The target was the putative regulatory protein LEPBI_I0950 from Leptospiraceae: MSSFPVLNVGFSNVVFVSKILTILLADSAGAKRLRTEAKSENRLIDATCGRKTRSVLVLESGHILLSAIRPESLSKRLETGDNHIGEGEEESED

The starting binder was an antibody Fv: VH: EVQLLESGGGLVRPGGSLRLSCAASEFTFDDYIMVWVRQAPGKGLEWVSAISDIDDFTYYADSVKSRFTISRDNSKNTLYLQMNSLRAEDTAVYYCARRSDSEDSMASLWGRGTLVTVSS VL: QSVLTQPPSVSAAPGQKVAVSCSGSSSNIGRNYVSWYQQLPGTAPKLLIYDNNKRPSGIPDRFSGSKSGTSATLGITGLQTGDEADYYCGTIDSSNSNNVFGGGTRLTVL

In silico complex, binder last:
């Protein structure tokens, strides 16, 4: 079990791990609905730096954070505590 | 065949306005970041603006910020660029381009361009 | 002034090889994929290289790309007169989310 206070979500942006409810594939129908609803309620946080959205993070506050990092890479960062997995490309290649 | 087709270019006086359109066909338009890139006569490529897929986050070069507005209508597979307060230095061929869906390339598919001339 | 620096021109004879450099910074080339574009006279740009070193379908393997640190290089071997064109590098700058291009390099095949 890893206890890591922050997760790097790309481009030097971090989120507190304790505040993450779930991480979704950005293209799923459920994630698309969450993005649309959050946008209309001004709860959408863009951490993609203009790159394609690959992950949707549902936060405890109800905000939806968009990351260009793939869910697999974010999950691996959480499991290992290594916030640099996928760094340099800002896209999961693992 | 996948295509991008720009329209709306023309001759306009300084201070005037034009709206460019880019019609997309034969791909899932909603899934792509779209960009405008321009090229002044005899000069290099200059990025103008980008818009995200379904979230409509917009990004602008400093040279056009506050004067240009990028938008998209996913129901019509159409990208737009509203250009206001045009200046002579905005004279260029304006290209519509699609970012790659798999690799984050800046532009994998380009239209043929539309000429905007800003002259008194 | 372009954010990415390219030589204004390069030249070589048919059959030879040439390299086009593209110099940037840690916030752009250093952290992001580089793409290259070919613009033949009077035409729209065409994607030549993506993801630093990959070729789209239809681009022959005599075109190659590489990246090291904050610099990228386009390599062209077996030069043909039809390769005379302007070549641009491009990437995203992570510090401001701007898309950035090099100033372009005019290749002349003598």
């Amino acid at each position: 079990m890893s206890s890591f206070p922050v997760l790097n979500v790309g481009f030097s942006n971090v989120v507190f791990v304790s505040k993450i409810l779930t991480i979704l594939l950005a293209d799923s129908a459920g994630a698309k609905r969450l993005r649309t609803e959050a946008k209309s309620e001004n709860r959408l946080i863009d951490a993609t730096c203009g790159r394609k959205t690959r992950s949707v993070l549902v936060l405890e506050s109800g905000h939806i954070l968009l990351s260009a990092i793939r869910p697999e890479s974010l999950s691996k960062r959480l499991e290992t505590g290594d916030n640099h997995i996928g760094e340099g490309e800002e896209e999961s290649e693992d | 065949e996948v295509q991008l087709l720009e329209s709306g270019g023309g001759l306009v006086r300084p201070g005037g306005s034009l709206r460019l359109s880019c019609a997309a066909s034969e791909f899932t338009f909603d899934d792509y970041i779209m960009v405008w890139v321009r090229q002044a006569p005899g000069k290099g490529l200059e990025w103008v603006s980008a818009i995200s897929d379904i979230d409509d986050f917009t990004y602008y070069a400093d040279s056009v910020k506050s004067r240009f507005t990028i938008s998209r209508d996913n129901s019509k597979n159409t990208l737009y660029l509203q250009m206001n307060s045009l200046r002579a230095e905005d004279t260029a061929v304006y290209y519509c381009a699609r970012r790659s869906d798999s690799e984050d390339s800046m532009a994998s598919l380009w239209g043929r361009g539309t000429l905007v001339t800003v002259s008194s | 002034q372009s954010v990415l620096t390219q030589p204004p021109s390069v030249s070589a004879a048919p059959g030879q090889k040439v390299a086009v450099s593209c110099s940037g910074s840690s916030s752009n080339i250093g952290r992001n994929y580089v793409s290259w574009y070919q613009q033949l006279p009077g035409t729209a740009p065409k994607l030549l290289i993506y993801d630093n070193n990959k070729r789209p379908s239809g681009i022959p393997d005599r075109f190659s790309g590489s990246k090291s640190g904050t610099s990228a290089t386009l390599g062209i071997t077996g030069l043909q007169t039809g390769d005379e064109a302007d070549y641009y590098c491009g990437t995203i700058d992570s510090s401001n989310s701007n898309n950035v291009f090099g100033g372009g390099t005019r290749l002349t095949v003598l």

H: and L: mark the antibody's heavy and light chains, numbered sequentially rather than by an antibody scheme, and unprefixed residues are the target's. All structures and binding effects were computed, not measured, and may be mistaken.

The site was rich in positive charge. On a helix, K32 and R35 paired with heavy-chain aspartates. The strand residues L44, D46 and L66 offered a packing surface, while the loop from C49 to T53 presented R51 to both antibody chains. The light chain also reached F11 and the target's acidic tail. Each mutant was built on, and compared with, the best design so far, called the incumbent.

The H:F57->T mutant's predicted affinity sank far below that of the starting design. In CDR-H2, the phenylalanine had rested against L44, D46 and L66. The mutant could not be placed reliably on the target, plausibly because a small, polar threonine cannot cover leucines as an aromatic ring does.

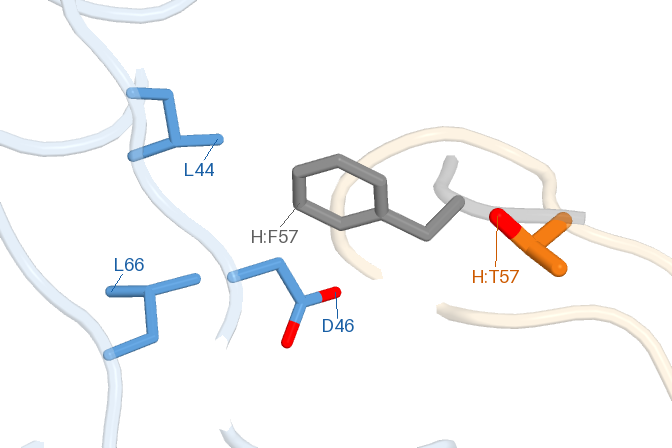
H:F57->T beside L44, D46 and L66, with the old side chain gray, the new one orange and target residues blue. The close-ups each come from a single predicted structure, whose polar contacts are dashed; the text counts only contacts that most of the models share.

Relative to the incumbent, H:Y59->P/H:D101->M/L:D93->N was predicted to bind far worse. H:Y59 had hydrogen-bonded to D46 and lain against G50, H:D101 had only grazed K52, and L:D93 had no lasting partner. No dependable complex emerged. Proline may have distorted the CDR-H2 backbone, but the three effects could not be separated.

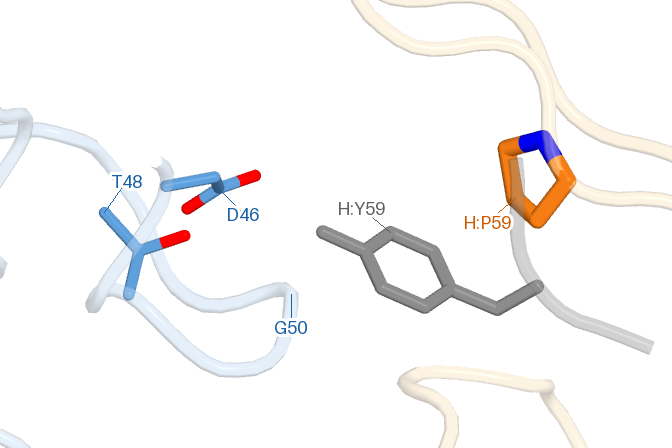
H:Y59->P with D46, T48 and G50.

Carrying L:R31->K/L:Y33->D, the binder formed an interaction predicted to roughly match the incumbent's. In CDR-L1, the arginine's salt bridge to E87 gave way to a faint lysine contact with E91. The tyrosine had leaned on E89 and E91, whereas aspartate put a negative charge beside E91. That these unpromising changes cost so little suggested that the tail contacts contributed little. Neither mutation was kept.

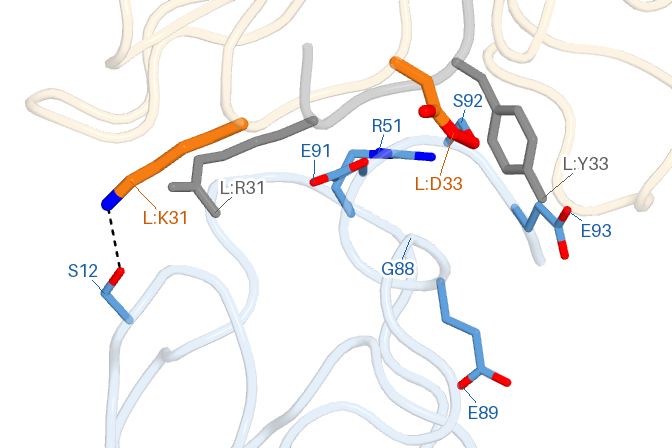
L:R31->K/L:Y33->D with S12, R51 and tail residues including E89 and E91.

Versus the incumbent, the H:F57->T/L:R31->S/L:S97->K mutant was expected to be much the weaker binder. The original residues had met the L44 patch, E87 and C49 respectively, and the mutant had no trustworthy binding geometry. Losing the phenylalanine had been enough to cause this before, so little could be learned about the light-chain mutations.

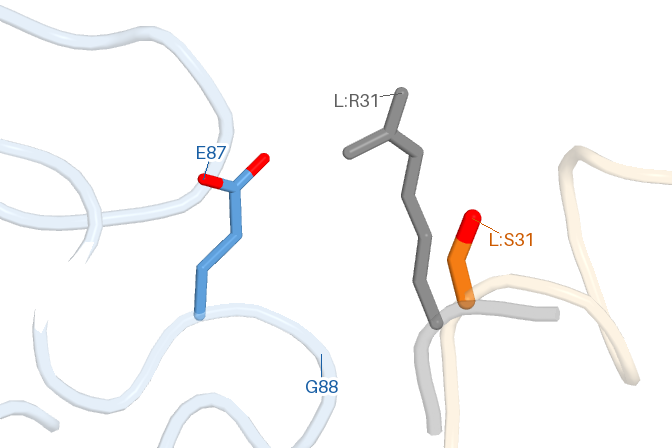
L:R31->S near E87 and G88, with the mutant laid onto the incumbent's pose.

The L:N52->G mutant's computed affinity stayed about level with the incumbent's. Neither residue at this CDR-L2 position held a steady contact with the target. Elsewhere, the salt bridge from H:D104 to R54 disappeared at no evident cost. The starting design remained the incumbent.

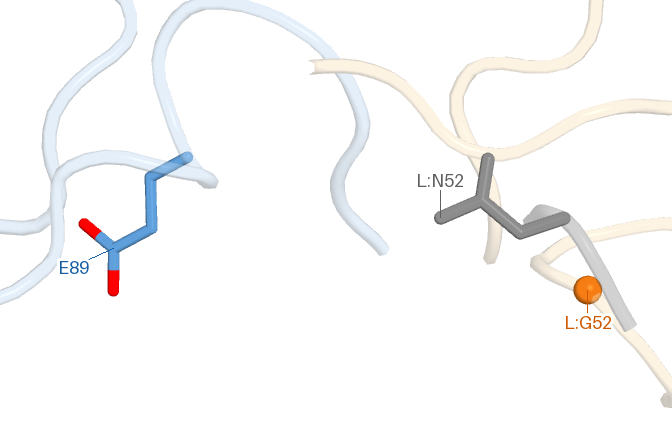
L:N52->G shown with E89.

Relative to the incumbent, L:R31->K/L:S94->I/L:S97->W was expected to bind about the same. In CDR-L3, isoleucine added C49 to the existing F11 contact, and tryptophan extended from C49 to D46 and A47. The CDR-L1 lysine again gave up the E87 bridge. The antibody shifted, bringing H:D101 against K52 and R54 while H:D104 lost its hydrogen bond to the K52 backbone. Gains and losses may have cancelled, and the mutations were dropped.

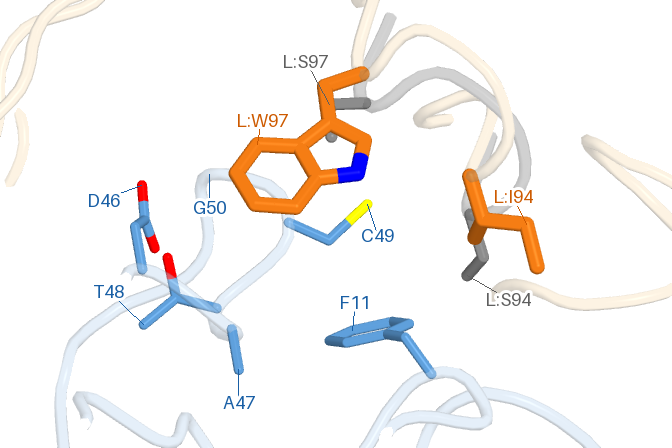
L:S94->I/L:S97->W with F11, D46, A47 and C49.

With H:I54->L, the binder formed an interaction predicted to be far stronger than the incumbent's. Both isomers lay against K32 and R35, whose long hydrocarbon stems can accommodate a nonpolar neighbour. Elsewhere, H:F57 picked up I45 and L:R31 lost its bridge to E87. These changes hardly explained so large a gain, though moving the branch point away from the backbone may have let CDR-H2 settle better. This mutant became the incumbent.

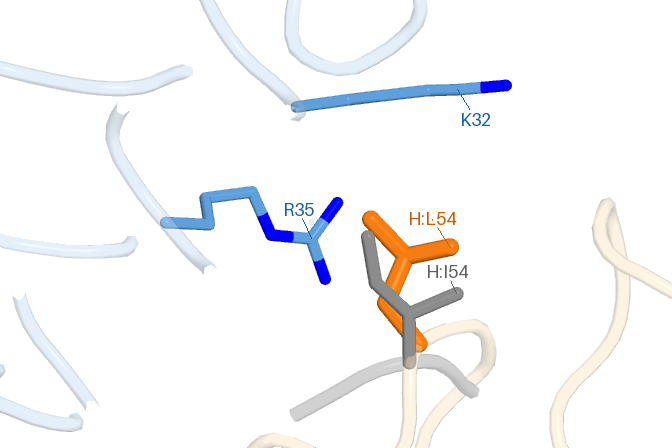
H:I54->L beside K32 and R35.

Against this new incumbent, the H:D53->E/H:F57->T/H:R99->Q mutant was modelled as the weaker binder. Glutamate preserved the salt bridge to R35. In CDR-H3, glutamine merely brushed G50 and R51, where arginine had hydrogen-bonded to the G50 backbone. Threonine retained D46 but lost L44, I45 and L66, making it the likeliest cause given its earlier behaviour.

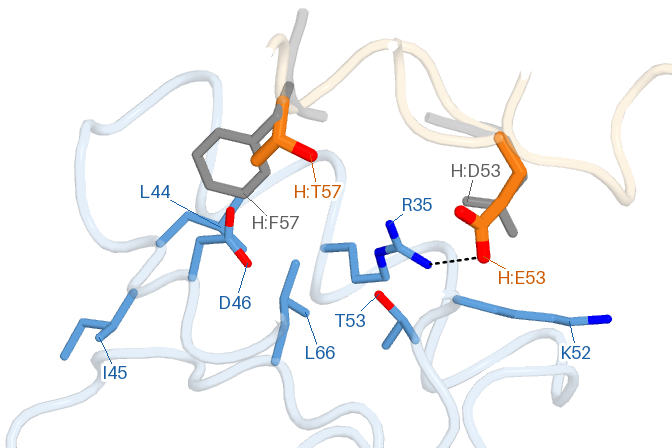
H:D53->E/H:F57->T with R35, L44, I45, D46 and L66.

With H:F57->T alone, predicted affinity fell far below the incumbent's. The ring had covered L44, I45, D46 and L66, and without it no reliable arrangement was found. The preceding mutant had suffered less, hinting that H:D53->E/H:R99->Q had cushioned the loss.

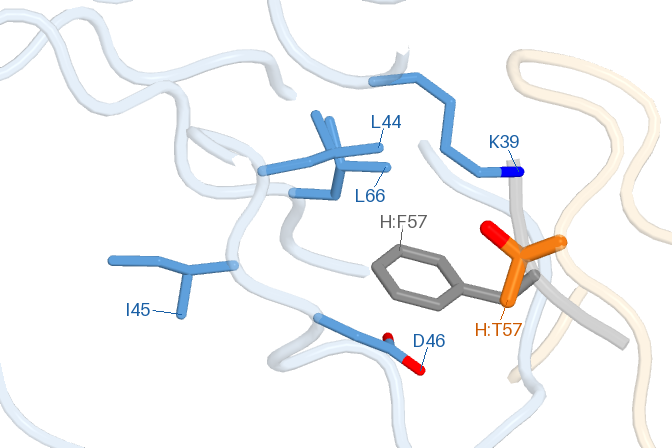
H:F57->T near L44, I45, D46 and L66, laid onto the incumbent's pose.

Relative to the incumbent, H:D53->E/H:R99->Q/L:N99->D was predicted to bind better. As the antibody repositioned, H:E53 kept the R35 bridge and also reached the T53 backbone. H:Q99 hydrogen-bonded to the backbone of K52 as well as G50, and L:D99 formed a salt bridge with R51 where asparagine had lacked a partner. Removing a positive charge and adding a negative one plausibly suited this basic loop, although this mutant could not apportion the credit. All three mutations were carried forward.

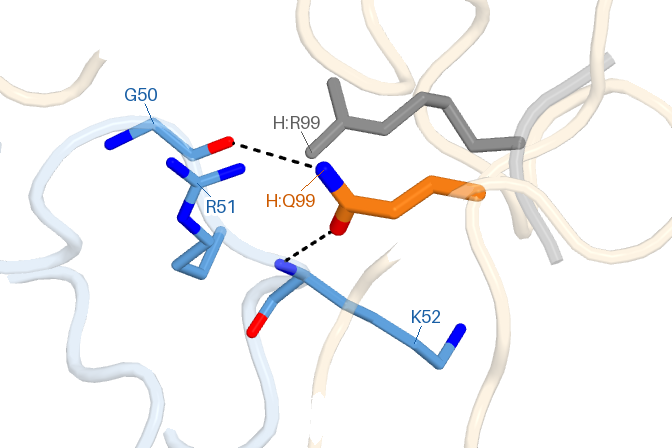
H:R99->Q beside G50, R51 and K52.

Carrying H:Q99->L, the binder was expected to hold the target about as tightly as the incumbent did. Leucine lost both backbone hydrogen bonds and only skimmed G50 and R51, while new contacts appeared from H:D31 to D27, H:Y32 to K52 and H:E53 to T53. The glutamine's bonds therefore seemed dispensable or readily offset. Glutamine stayed.

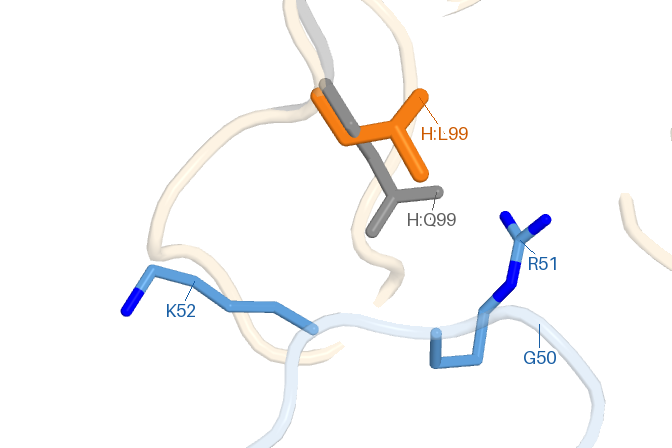
H:Q99->L beside G50, R51 and K52.

Versus the incumbent, the H:Y59->S/H:M106->N mutant was predicted to be the stronger binder. Serine gave up the tyrosine's contacts with D46 and G50, and neither residue at H:106 steadily touched the target, so direct contacts did not explain the gain. The effect may have been indirect: H:D101 switched its salt bridge from K52 to R51, and H:D30 and H:D31 settled against K32 and D27, though H:F57 left L66. Both mutations entered the incumbent.

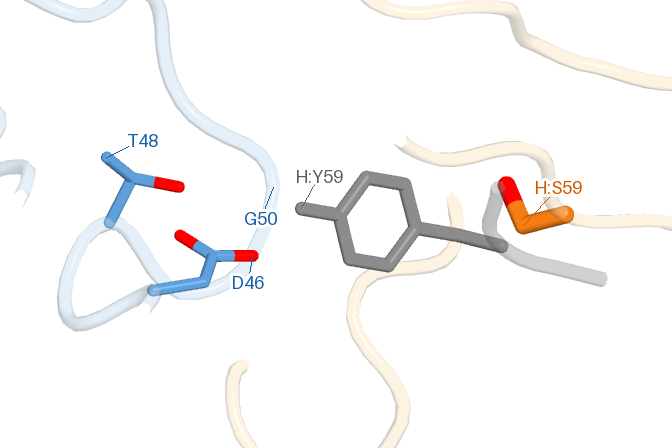
H:Y59->S with D46, T48 and G50.

The H:S52->G/L:I92->V mutant's computed affinity dropped far below the incumbent's. Glycine lost only the serine's glancing contact with R35, and valine still lay against R51 as isoleucine had. However, H:D101 lost its bridge to R51. A looser CDR-H2 or poorer support for R51 could have been responsible, but neither mutation was tried alone.

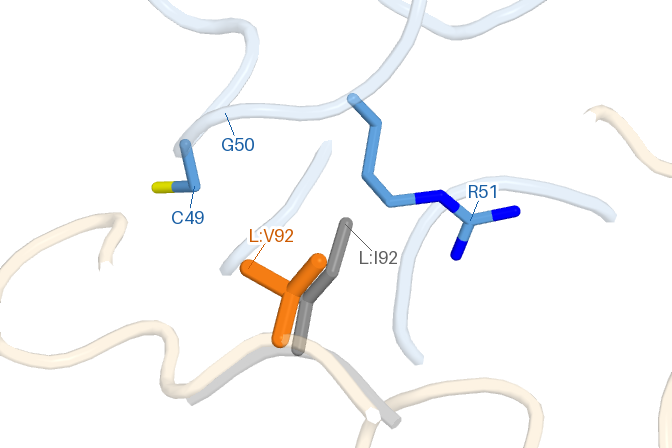
L:I92->V with C49, G50 and R51.

Compared with the incumbent, H:F57->T was expected to bind far worse. Threonine hydrogen-bonded to D46 in place of the ring's packing against L44 and D46, and H:D101 lost its bridges to R51 and R54. A new polar bond was apparently a poor substitute for a broad nonpolar surface.

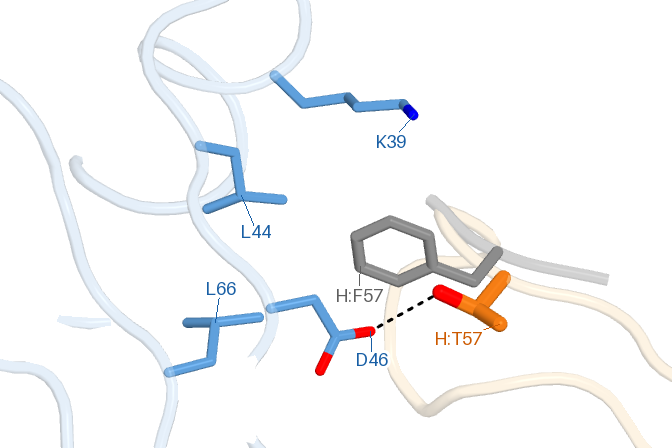
H:F57->T with K39, L44, D46 and L66.

Carrying H:E53->L, the binder formed an interaction predicted to be far weaker than the incumbent's. Glutamate had linked R35 and the T53 backbone, and the mutant yielded no credible complex. Leucine's side chain can make neither a salt bridge nor a hydrogen bond, which likely left these polar groups unsatisfied.

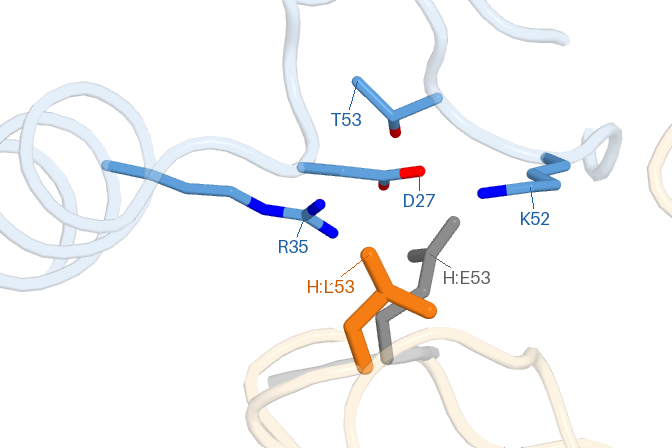
H:E53->L near R35, K52 and T53, laid onto the incumbent's pose.

Versus the incumbent, the H:E53->D mutant was modelled as the weaker binder by a wide margin. Restoring the original aspartate kept the R35 bridge but lost the T53 backbone bond, and CDR-H1 shed contacts with K32, D27 and K52. Because the charge was unchanged, the result pointed to reach: in this background, glutamate's extra methylene seemed to let it serve both partners.

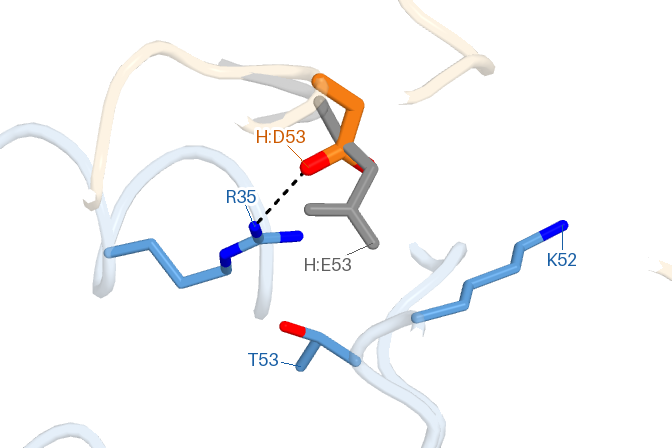
H:E53->D with R35, K52 and T53.

The L:R31->Q/L:I92->E mutant's predicted affinity sank far below the incumbent's. By now L:R31 hydrogen-bonded to S12 and, backbone to backbone, to G88, while L:I92 supported R51. The mutant's placement was too uncertain to assign contacts. Glutamate might seem a natural partner for R51, but it may have put a charge where nonpolar packing was needed. A cost from the glutamine could not be excluded.

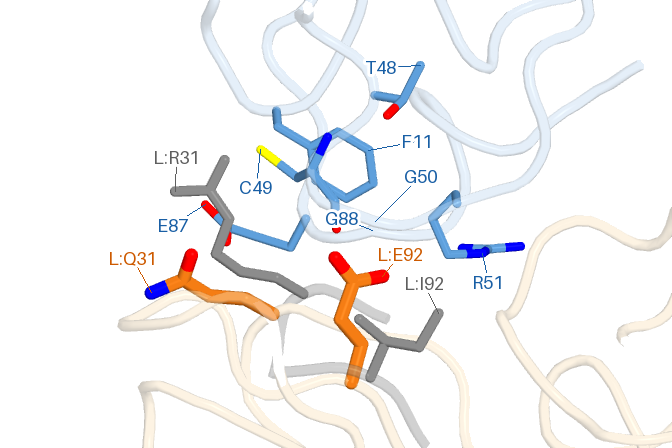
L:R31->Q/L:I92->E near F11, R51, E87 and G88, laid onto the incumbent's pose.

Relative to the incumbent, H:D30->E/H:S52->Y/H:Q99->H was predicted to bind worse. Glutamate preserved the packing and salt bridge with K32. Tyrosine replaced a marginal R35 contact with hydrogen bonds to D46, T48 and the G50 backbone, while histidine lost the glutamine's bond to G50. Since leucine had shed that bond harmlessly, the contacts did not account for the decline, though crowding by either new ring was possible.

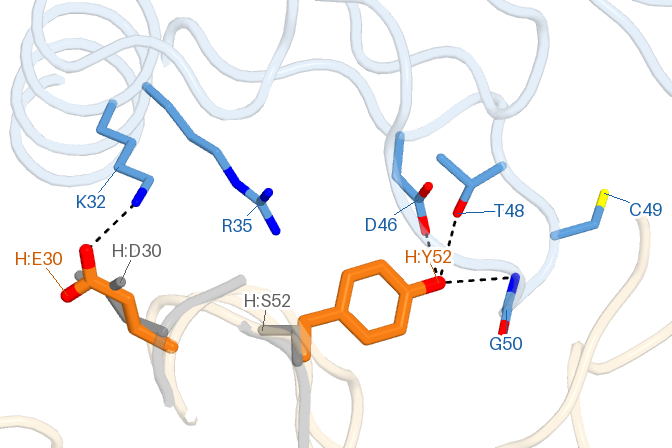
H:D30->E/H:S52->Y with K32, R35, D46, T48 and G50.

The best design overall carried H:D53->E/H:I54->L/H:Y59->S/H:R99->Q/H:M106->N/L:N99->D. It had a confidently modelled interface and was predicted to bind far better than the start: VH: EVQLLESGGGLVRPGGSLRLSCAASEFTFDDYIMVWVRQAPGKGLEWVSAISELDDFTSYADSVKSRFTISRDNSKNTLYLQMNSLRAEDTAVYYCARQSDSEDSNASLWGRGTLVTVSS VL: QSVLTQPPSVSAAPGQKVAVSCSGSSSNIGRNYVSWYQQLPGTAPKLLIYDNNKRPSGIPDRFSGSKSGTSATLGITGLQTGDEADYYCGTIDSSNSNDVFGGGTRLTVL

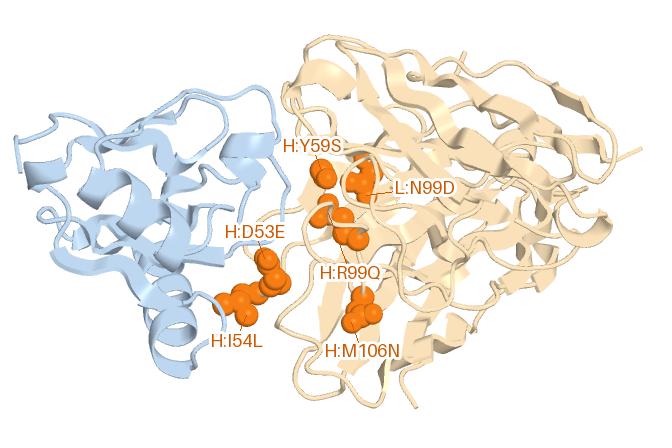
The final complex, with the target pale blue, the binder pale orange and side chains that differ from the start as orange spheres.

For this target, the predictions favored three CDR-H2 side chains most clearly: glutamate at H:53 to span R35 and the T53 backbone, leucine at H:54 against K32 and R35, and phenylalanine at H:57 over L44 and D46. Around them, the favored design met positive charge with acids, setting H:D30 and H:D31 against K32, H:D56 against R35, H:D101 against R51 and R54, and H:E103 against R70. Uncharged glutamine and leucine served about equally at H:99. H:S59, H:N106 and L:D99 were favored only as parts of combinations.

The predictions argued against shortening or neutralizing H:E53 and against trading the H:F57 ring for threonine. Less directly, they supported keeping serine at H:52 and isoleucine at L:92 beside R51. Added bulk at L:94 and L:97 and altered contacts with the acidic tail brought no predicted benefit, so the fit of a few heavy-chain side chains appeared to matter more than simply touching more of the target.